Tuning a nanobody against a RelE/ParE family toxin

The target was a bacterial toxin of the RelE/ParE family, from a type II toxin-antitoxin system. The site lay toward its N-terminus, where a short strand and two helices present a hydrophobic patch edged by charged side chains. The binder was a 123-residue nanobody. Every structure and binding outcome described here was computed, not measured.

Target sequence: MSRSLAFRRQARQEFDAAGDWYERERSGLGQAFLAEVERVLQRVVSNPEAFPEVLEGIRKAVIKRFPYCLYFRIRGEVIVVLAVFHSARNPAVWRTRK

Starting nanobody: QLQLQESGPGLVKPSETLSLTCTVSGGSINVLFGAWGWIRQPPGKGLEWIGHILLGEPPKYNPSLENRVTISVDTSKNQFSLKLSSVTAADTAVYYCAREKNPFSRALSFDVRGQGTLVTVSS

Predicted structure:
Amino acid sequence: MSRSLAFRRQARQEFDAAGDWYERERSGLGQAFLAEVERVLQRVVSNPEAFPEVLEGIRKAVIKRFPYCLYFRIRGEVIVVLAVFHSARNPAVWRTRK
Amino acid sequence: QLQLQESGPGLVKPSETLSLTCTVSGGSINVLFGAWGWIRQPPGKGLEWIGHILLGEPPKYNPSLENRVTISVDTSKNQFSLKLSSVTAADTAVYYCAREKNPFSRALSFDVRGQGTLVTVSS
Repeated sequence: MSRSLAFRRQARQEFDAAGDWYERERSGLGQAFLAEVERVLQRVVSNPEAFPEVLEGIRKAVIKRFPYCLYFRIRGEVIVVLAVFHSARNPAVWRTRK
Repeated sequence: QLQLQESGPGLVKPSETLSLTCTVSGGSINVLFGAWGWIRQPPGKGLEWIGHILLGEPPKYNPSLENRVTISVDTSKNQFSLKLSSVTAADTAVYYCAREKNPFSRALSFDVRGQGTLVTVSS
């Protein structure tokens, strides 16, 4: 499938902040986080409907080995990443993102 | 396969601006997690990380150079560039452009590198 990816600015900032934080905790850990996010995104692009809908039109993908989830919406041929969020954080922070 | 090639003047006068361009072929520079960086090696010394840029984010620079360095991207030309202002003889080095493995590190971390171009700062 040839769907493209787009990050909302807030989601990209969340991803970057998480990666930066992990790299400060241990050299190479940010790279490991990036690798898991890439693996998840490859699966999302291939088969986005396989991921559970957790709010109307919004689907959730778990990032293996890290306590983060990726939330996305399908908009035609584009997968829009709405949030990259620590599993324990309040989802109200991203629920209004379009 | 992804290939990077440096281009620019090999000789720069002191106090002027060193300007280099890296042309990316075999792949797009406009990739979601791509980190595109510049590294240099002064004669007889080790590699020094200059900085990198992730598309859509402000660049990150080596603190020792950050007040003189600008890295920018031109996605329409599949190129990224380095400008280093107010050069001295100490800036003479082989300059490399690179795609970095770890965009979150300010240490040397690359998986694809250009062949390098010598830039001499001399009167």

Numbering runs sequentially along each chain, without an antibody scheme. In the starting model, the binder's CDR1 loop set Leu32 against the target's strand and Phe33 among target Phe7, Phe15, Leu34, Val37, Glu38 and Leu41. In CDR2, Glu57 lay beside target Asp16, and Lys60 formed a salt bridge with target Asp20. CDR3 met the helices through Asn102, Pro103 and Phe104. Each variant was made from, and compared with, the best design so far, called the parent.

For the binder carrying Phe104His, predicted association was strongly disfavored relative to the parent. The phenylalanine had rested against target Phe15, Asp16, Gly19, Asp20, Glu23, Gly30 and Leu34, whereas the histidine variant could not be placed reliably. Glycines leave room for a flat ring to approach the backbone, and a smaller, more polar ring probably suited that surface less well.

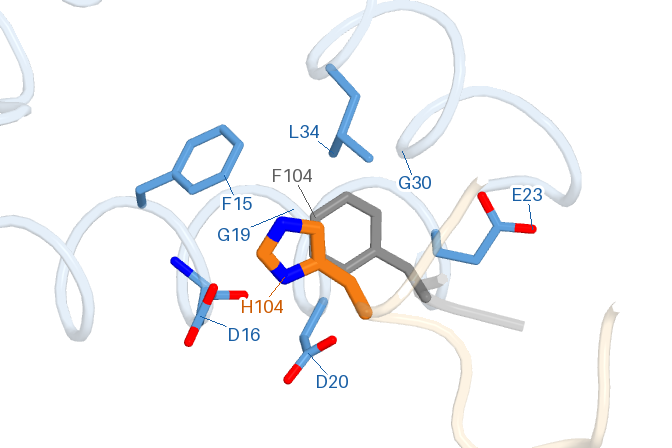
Phe104His is shown with the old side chain in gray, the new one in orange, and target residues including Phe15, Gly19, Gly30 and Leu34 in blue. Here and below, any dashes link polar atoms that lie close in one sampled model; a bond that most other predictions lack is treated as absent in the text.

With Pro59Thr in CDR2, the expected result was essentially no change in binding. Neither residue made a lasting contact with the target. Binder Leu55 gained a backbone hydrogen bond to target Arg12, but this brought no clear benefit, and the parent was retained.

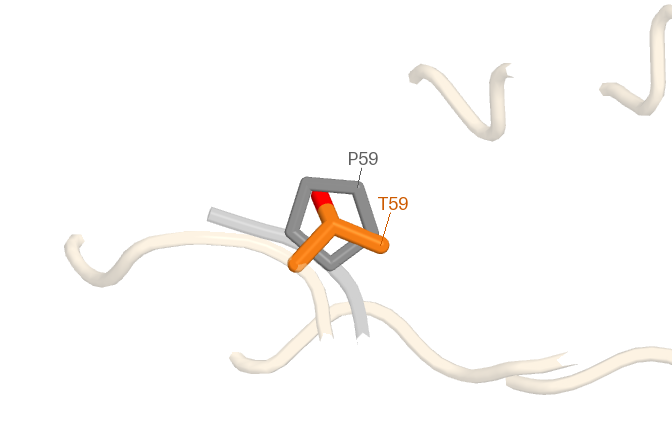
Pro59Thr is shown with no target residue near enough to draw.

The binder was next changed by Phe33Tyr, and what followed was a severe impairment of predicted binding. Phe33 had occupied the hydrophobic patch around target Phe15, Leu34 and Leu41, and the variant had no dependable binding position. The added hydroxyl may have been crowded there, or buried without a hydrogen-bond partner.

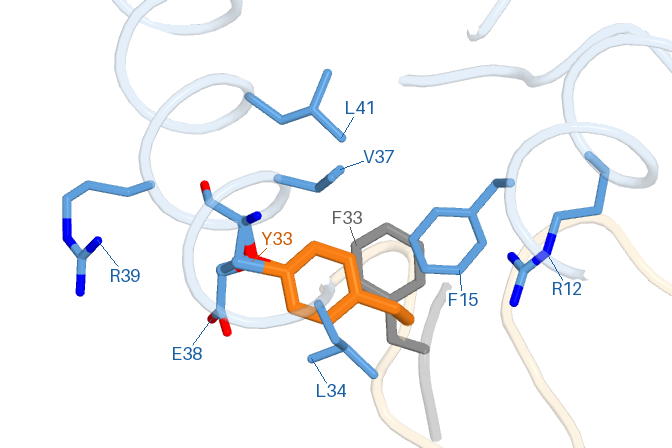
Phe33Tyr is shown with target residues including Phe15, Leu34, Val37, Glu38 and Leu41.

For Phe104Tyr, modelled association was disfavored relative to the parent. The ring's seat between the target helices gave way to an uncertain arrangement. The penalty was milder than with histidine, which suggests that keeping the six-membered ring helped, although its new hydroxyl was poorly accommodated.

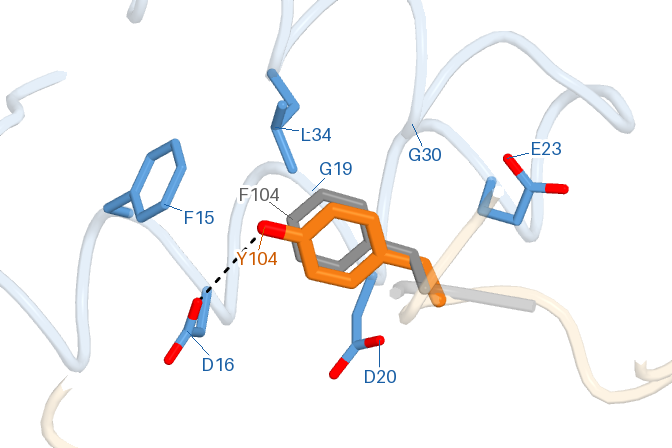
Phe104Tyr is shown with target residues including Phe15, Gly19, Asp20, Glu23 and Leu34.

When the binder took on Pro103Asn, the result was a predicted loss of binding. This CDR3 proline had leaned on target Leu34, and no trustworthy complex emerged without it. Asparagine is a poor partner for leucine, and its freer backbone may also have loosened the loop that presented Phe104.

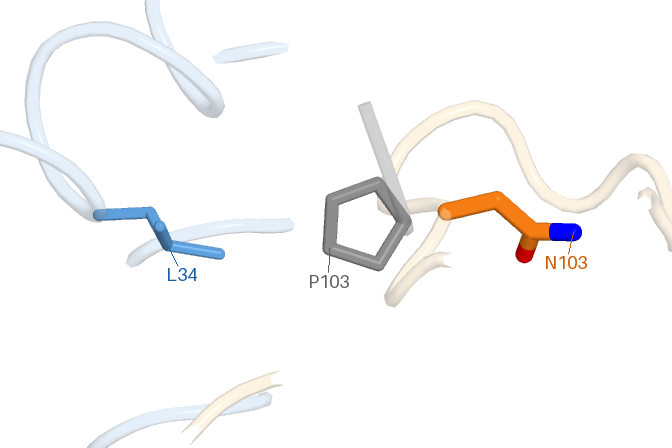
Pro103Asn is shown beside target Leu34.

Phe104Ser was followed by a large drop in computed binding. The broad contact with both target helices was replaced by no well-defined interface. Serine is small and polar, so it presumably could not cover target Phe15 and Leu34 as the ring had.

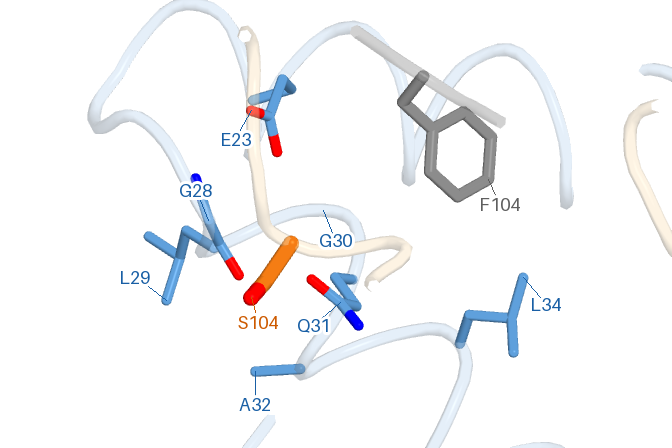
Phe104Ser is shown with the variant laid onto the parent's pose, near target residues including Glu23, Gly30, Gln31 and Leu34.

For the binder carrying Glu57Asp in CDR2, predicted association was favored over the parent. The glutamate had pressed against target Asp16, placing two negative charges together. The shorter aspartate remained near Asp16 but no longer lay against it, and it formed a salt bridge with target Arg12, a likely source of the gain. Binder Leu55 also acquired a backbone hydrogen bond to Arg12, while binder Leu32 lost contact with target Phe7. This variant became the parent.

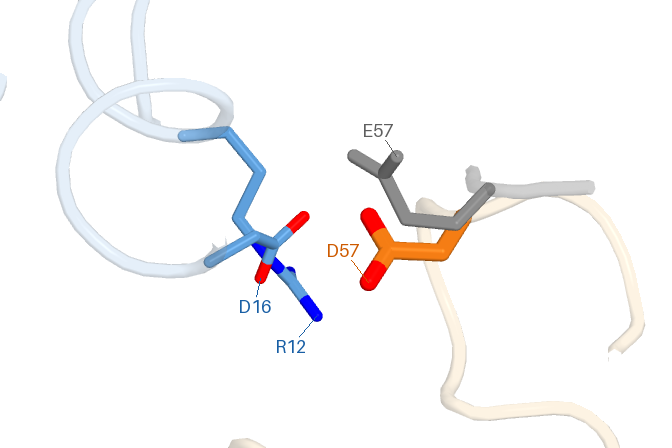
Glu57Asp is shown with target Arg12 and Asp16.

Adding Gly56Ala resulted in weaker predicted binding. The CDR2 glycine had only grazed target Arg12, and alanine made no persistent contact. So small a difference explains little, though glycine may have allowed a turn in the loop that alanine strained.

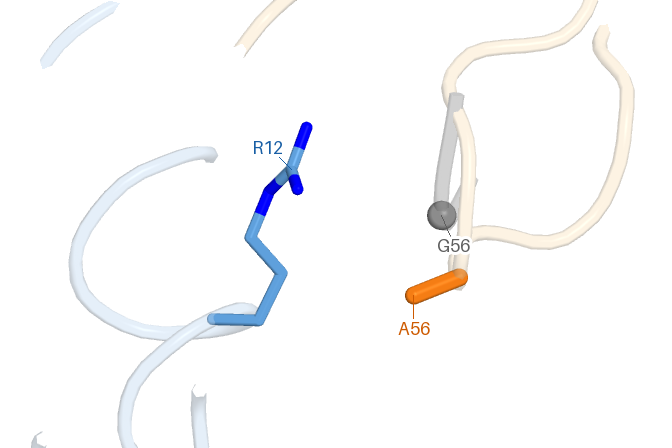
Gly56Ala is shown near target Arg12.

The binder was then changed by Asn30Glu in CDR1, and modelled binding was impaired. Asparagine had made no regular contact with the target, while glutamate brushed Ser4 and Leu5 on the target's strand. Neither offers a positive side chain to pair with, but these faint contacts do not account for the loss.

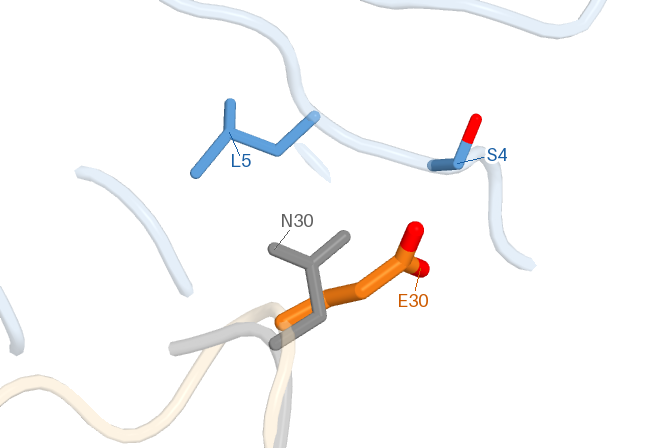
Asn30Glu is shown near target Ser4 and Leu5, with the parent laid onto the new pose.

With Phe104Leu, computed association was heavily disfavored. The contacts around target Phe15, Gly19 and Gly30 could no longer be assigned with confidence. Since leucine is also hydrophobic, the result suggests that this position needed the size and flat face of the ring as well as its greasiness.

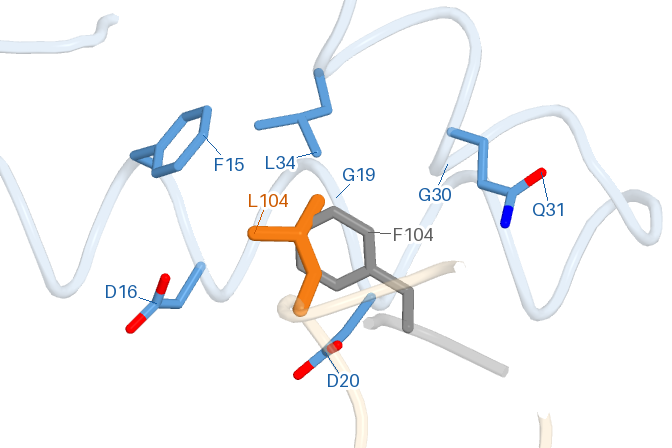
Phe104Leu is shown with target residues including Phe15, Gly19, Gly30 and Leu34.

Taking on Leu54Gln left predicted binding about where it was. This CDR2 leucine had skimmed target Arg12 and Asp16, and glutamine kept only the light touch on Arg12. Elsewhere, binder Leu32 regained target Phe7, while binder Lys101 lost a backbone hydrogen bond to target Gln31. Position 54 seemed peripheral enough in this pose to tolerate a polar residue, but the mutation was not kept.

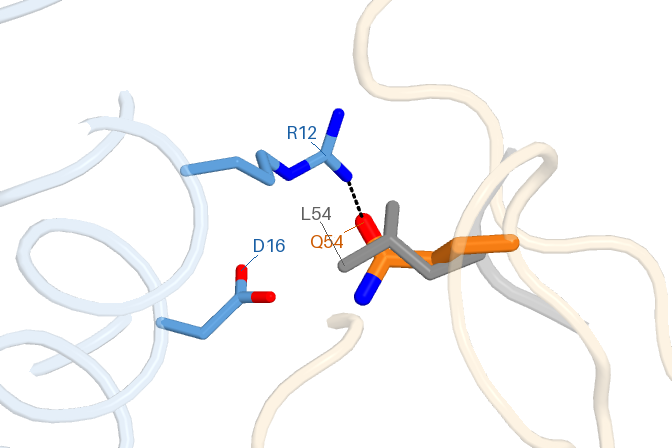
Leu54Gln is shown with target Arg12 and Asp16.

Next came Asp57Tyr, and expected binding declined. Tyrosine lay against target Arg12 and Phe15, and binder Leu32 picked up target Glu38, but both the salt bridge and Leu55's backbone hydrogen bond to Arg12 disappeared. Aromatic contact apparently did not repay the loss of those polar links.

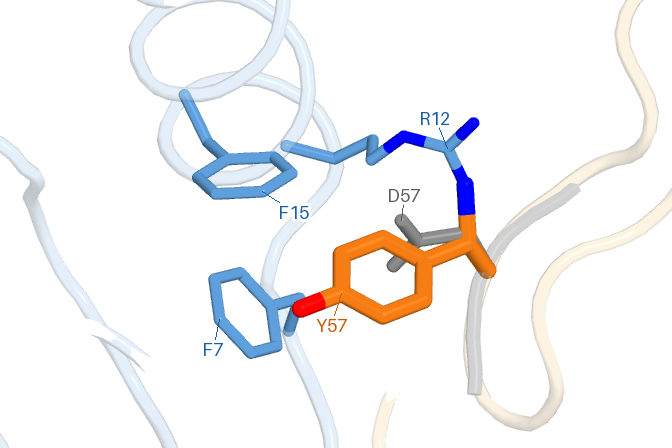
Asp57Tyr is shown with target Phe7, Arg12 and Phe15, with the parent laid onto the new pose.

For the binder carrying Asn102Lys in CDR3, predicted association fell far below the parent's. Asparagine had hydrogen-bonded to target Glu23 and rested against target Gln31, and the lysine variant found no convincing placement. Although lysine can pair with glutamate, it was probably too long for a spot that fitted a short amide.

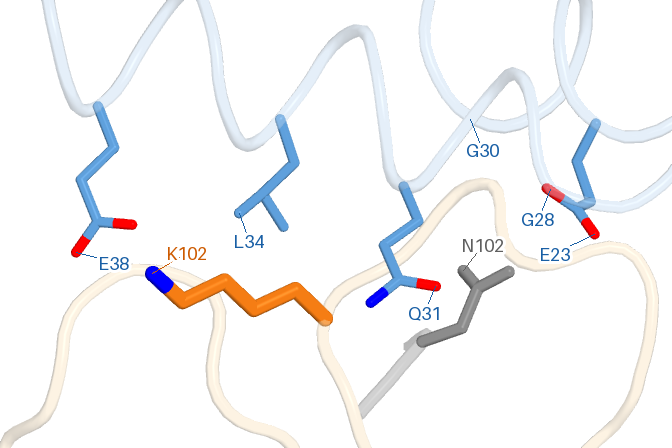
Asn102Lys is shown with the variant laid onto the parent's pose, near target residues including Glu23, Gln31 and Glu38.

With Phe104Ala, the result was a large loss of modelled binding. A methyl group replaced the ring that had reached across both target helices, and the binder's position became uncertain. Together with the serine and leucine results, this implied that smaller residues could not fill the role, whether polar or not.

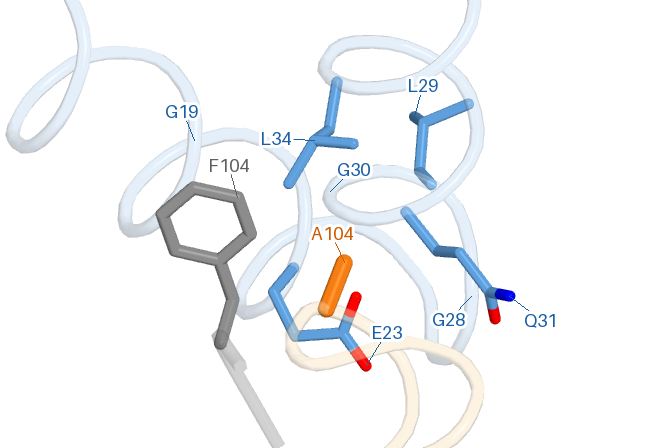
Phe104Ala is shown with the variant laid onto the parent's pose, near target residues including Gly19, Glu23, Gly30 and Leu34.

The binder was changed by Pro58Leu in CDR2, and predicted binding was enhanced. Proline had made no stable contact, whereas leucine nestled against target Phe7, Arg12 and Phe15 and made a backbone hydrogen bond to Arg12. The binder also shifted on the target. Its Phe33 left target Phe7, Phe15 and Leu34, while its Leu54 reached Phe15, its Leu55 reached Phe7, and its Gly34 gained a backbone hydrogen bond to target Glu38. A cluster of CDR2 leucines now covered the target's aromatic patch, plausibly more fully than Phe33 had. The new parent was Glu57Asp/Pro58Leu.

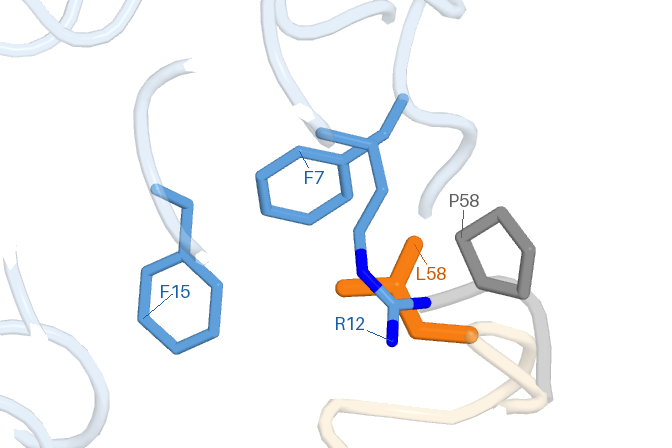
Pro58Leu is shown with target Phe7, Arg12 and Phe15, with the earlier binder laid onto the new pose.

For Leu55Pro, computed association was disfavored relative to this parent. Leu55 had been touching target Phe7, Phe15, Leu34, Glu38 and Leu41, but proline managed only a glancing contact with Arg12. Binder Leu54 lost target Phe15, binder Leu58 lost target Phe7, and the Gly34 hydrogen bond went too, although binder Phe33 gained target Leu41. Proline probably both removed the center of the leucine cluster and distorted its loop.

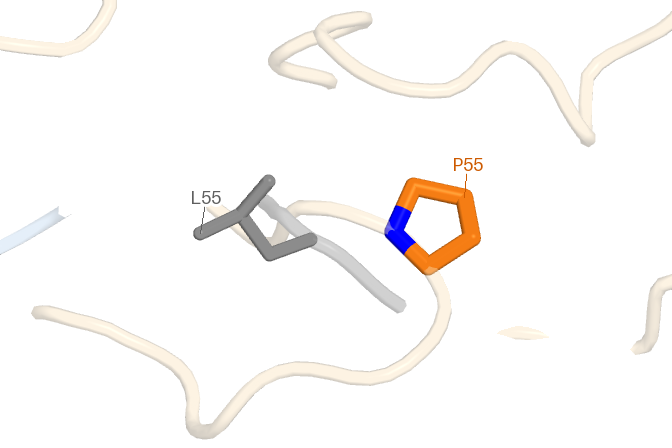
Leu55Pro is shown with the parent laid onto the new pose and no target residue near enough to draw.

When the binder took on Gly34Ser in CDR1, there was no appreciable change in predicted binding. Glycine's backbone hydrogen bond to target Glu38 was lost, and serine found no consistent partner. Binder Leu58 also lost target Phe7, while binder Phe33 gained target Phe15, Leu34 and Leu41. These changes may have offset one another, and the glycine stayed.

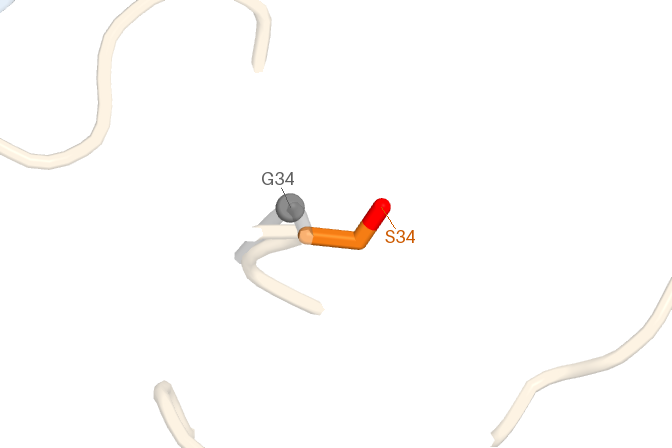
Gly34Ser is shown with the parent laid onto the new pose and no target residue within drawing range.

Pro59Thr was then tried on the Glu57Asp/Pro58Leu parent, and what followed was a large enhancement of predicted binding. Proline had lightly touched target Arg12, threonine had no lasting target contact, and the only gain elsewhere was binder Phe33 against target Leu41. The contacts do not explain an effect of this size. Since the same mutation had been neutral earlier, one possibility is that freeing the backbone here helped only once CDR2 had taken over the hydrophobic patch. The mutation was kept.

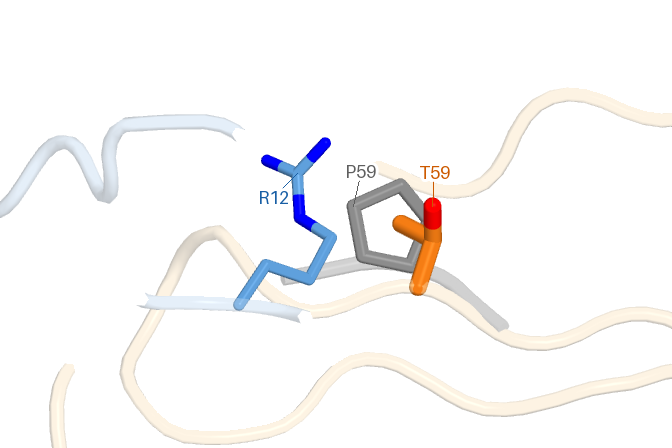
Pro59Thr is shown near target Arg12.

The best design overall was Glu57Asp/Pro58Leu/Pro59Thr. These neighboring CDR2 mutations gave it far better predicted binding than the starting nanobody, with a confidently modelled interface.

Final nanobody: QLQLQESGPGLVKPSETLSLTCTVSGGSINVLFGAWGWIRQPPGKGLEWIGHILLGDLTKYNPSLENRVTISVDTSKNQFSLKLSSVTAADTAVYYCAREKNPFSRALSFDVRGQGTLVTVSS

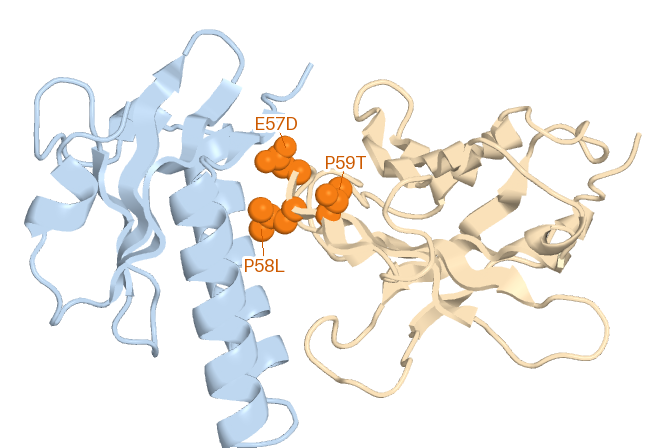
The final complex is shown with the target in pale blue, the binder in pale orange, and the Glu57Asp/Pro58Leu/Pro59Thr side chains as orange spheres.

For this target, the predictions favored hydrophobic cover over the central patch. In the final model, binder Leu54, Leu55 and Leu58 together covered target Phe7, Phe15, Leu34 and Leu41, with Leu55 reaching all of them. Binder Leu32 extended the cover to target Leu5 and Val45, and binder Phe33 lay along the target helix from Glu38 to Val45. In CDR3, the models preferred proline at 103, against target Leu34, and phenylalanine over every replacement tried at 104, against target Phe15, Gly19 and Gly30.

Around the edge, the predictions favored short polar side chains with specific partners. Binder Asp57 paired with target Arg12 and hydrogen-bonded to the backbone of target Phe7, while binder Asn102 hydrogen-bonded to target Glu23. Within CDR2, glycine was preferred to alanine at 56, and threonine to proline at 59 once Asp57 and Leu58 were present. The changes to avoid, judged in the parents where they were tried, were a hydroxyl on Phe33 or Phe104, a smaller residue at 104, asparagine at 103, lysine at 102, a longer or bulkier residue at 57, proline at 55 and glutamate at 30.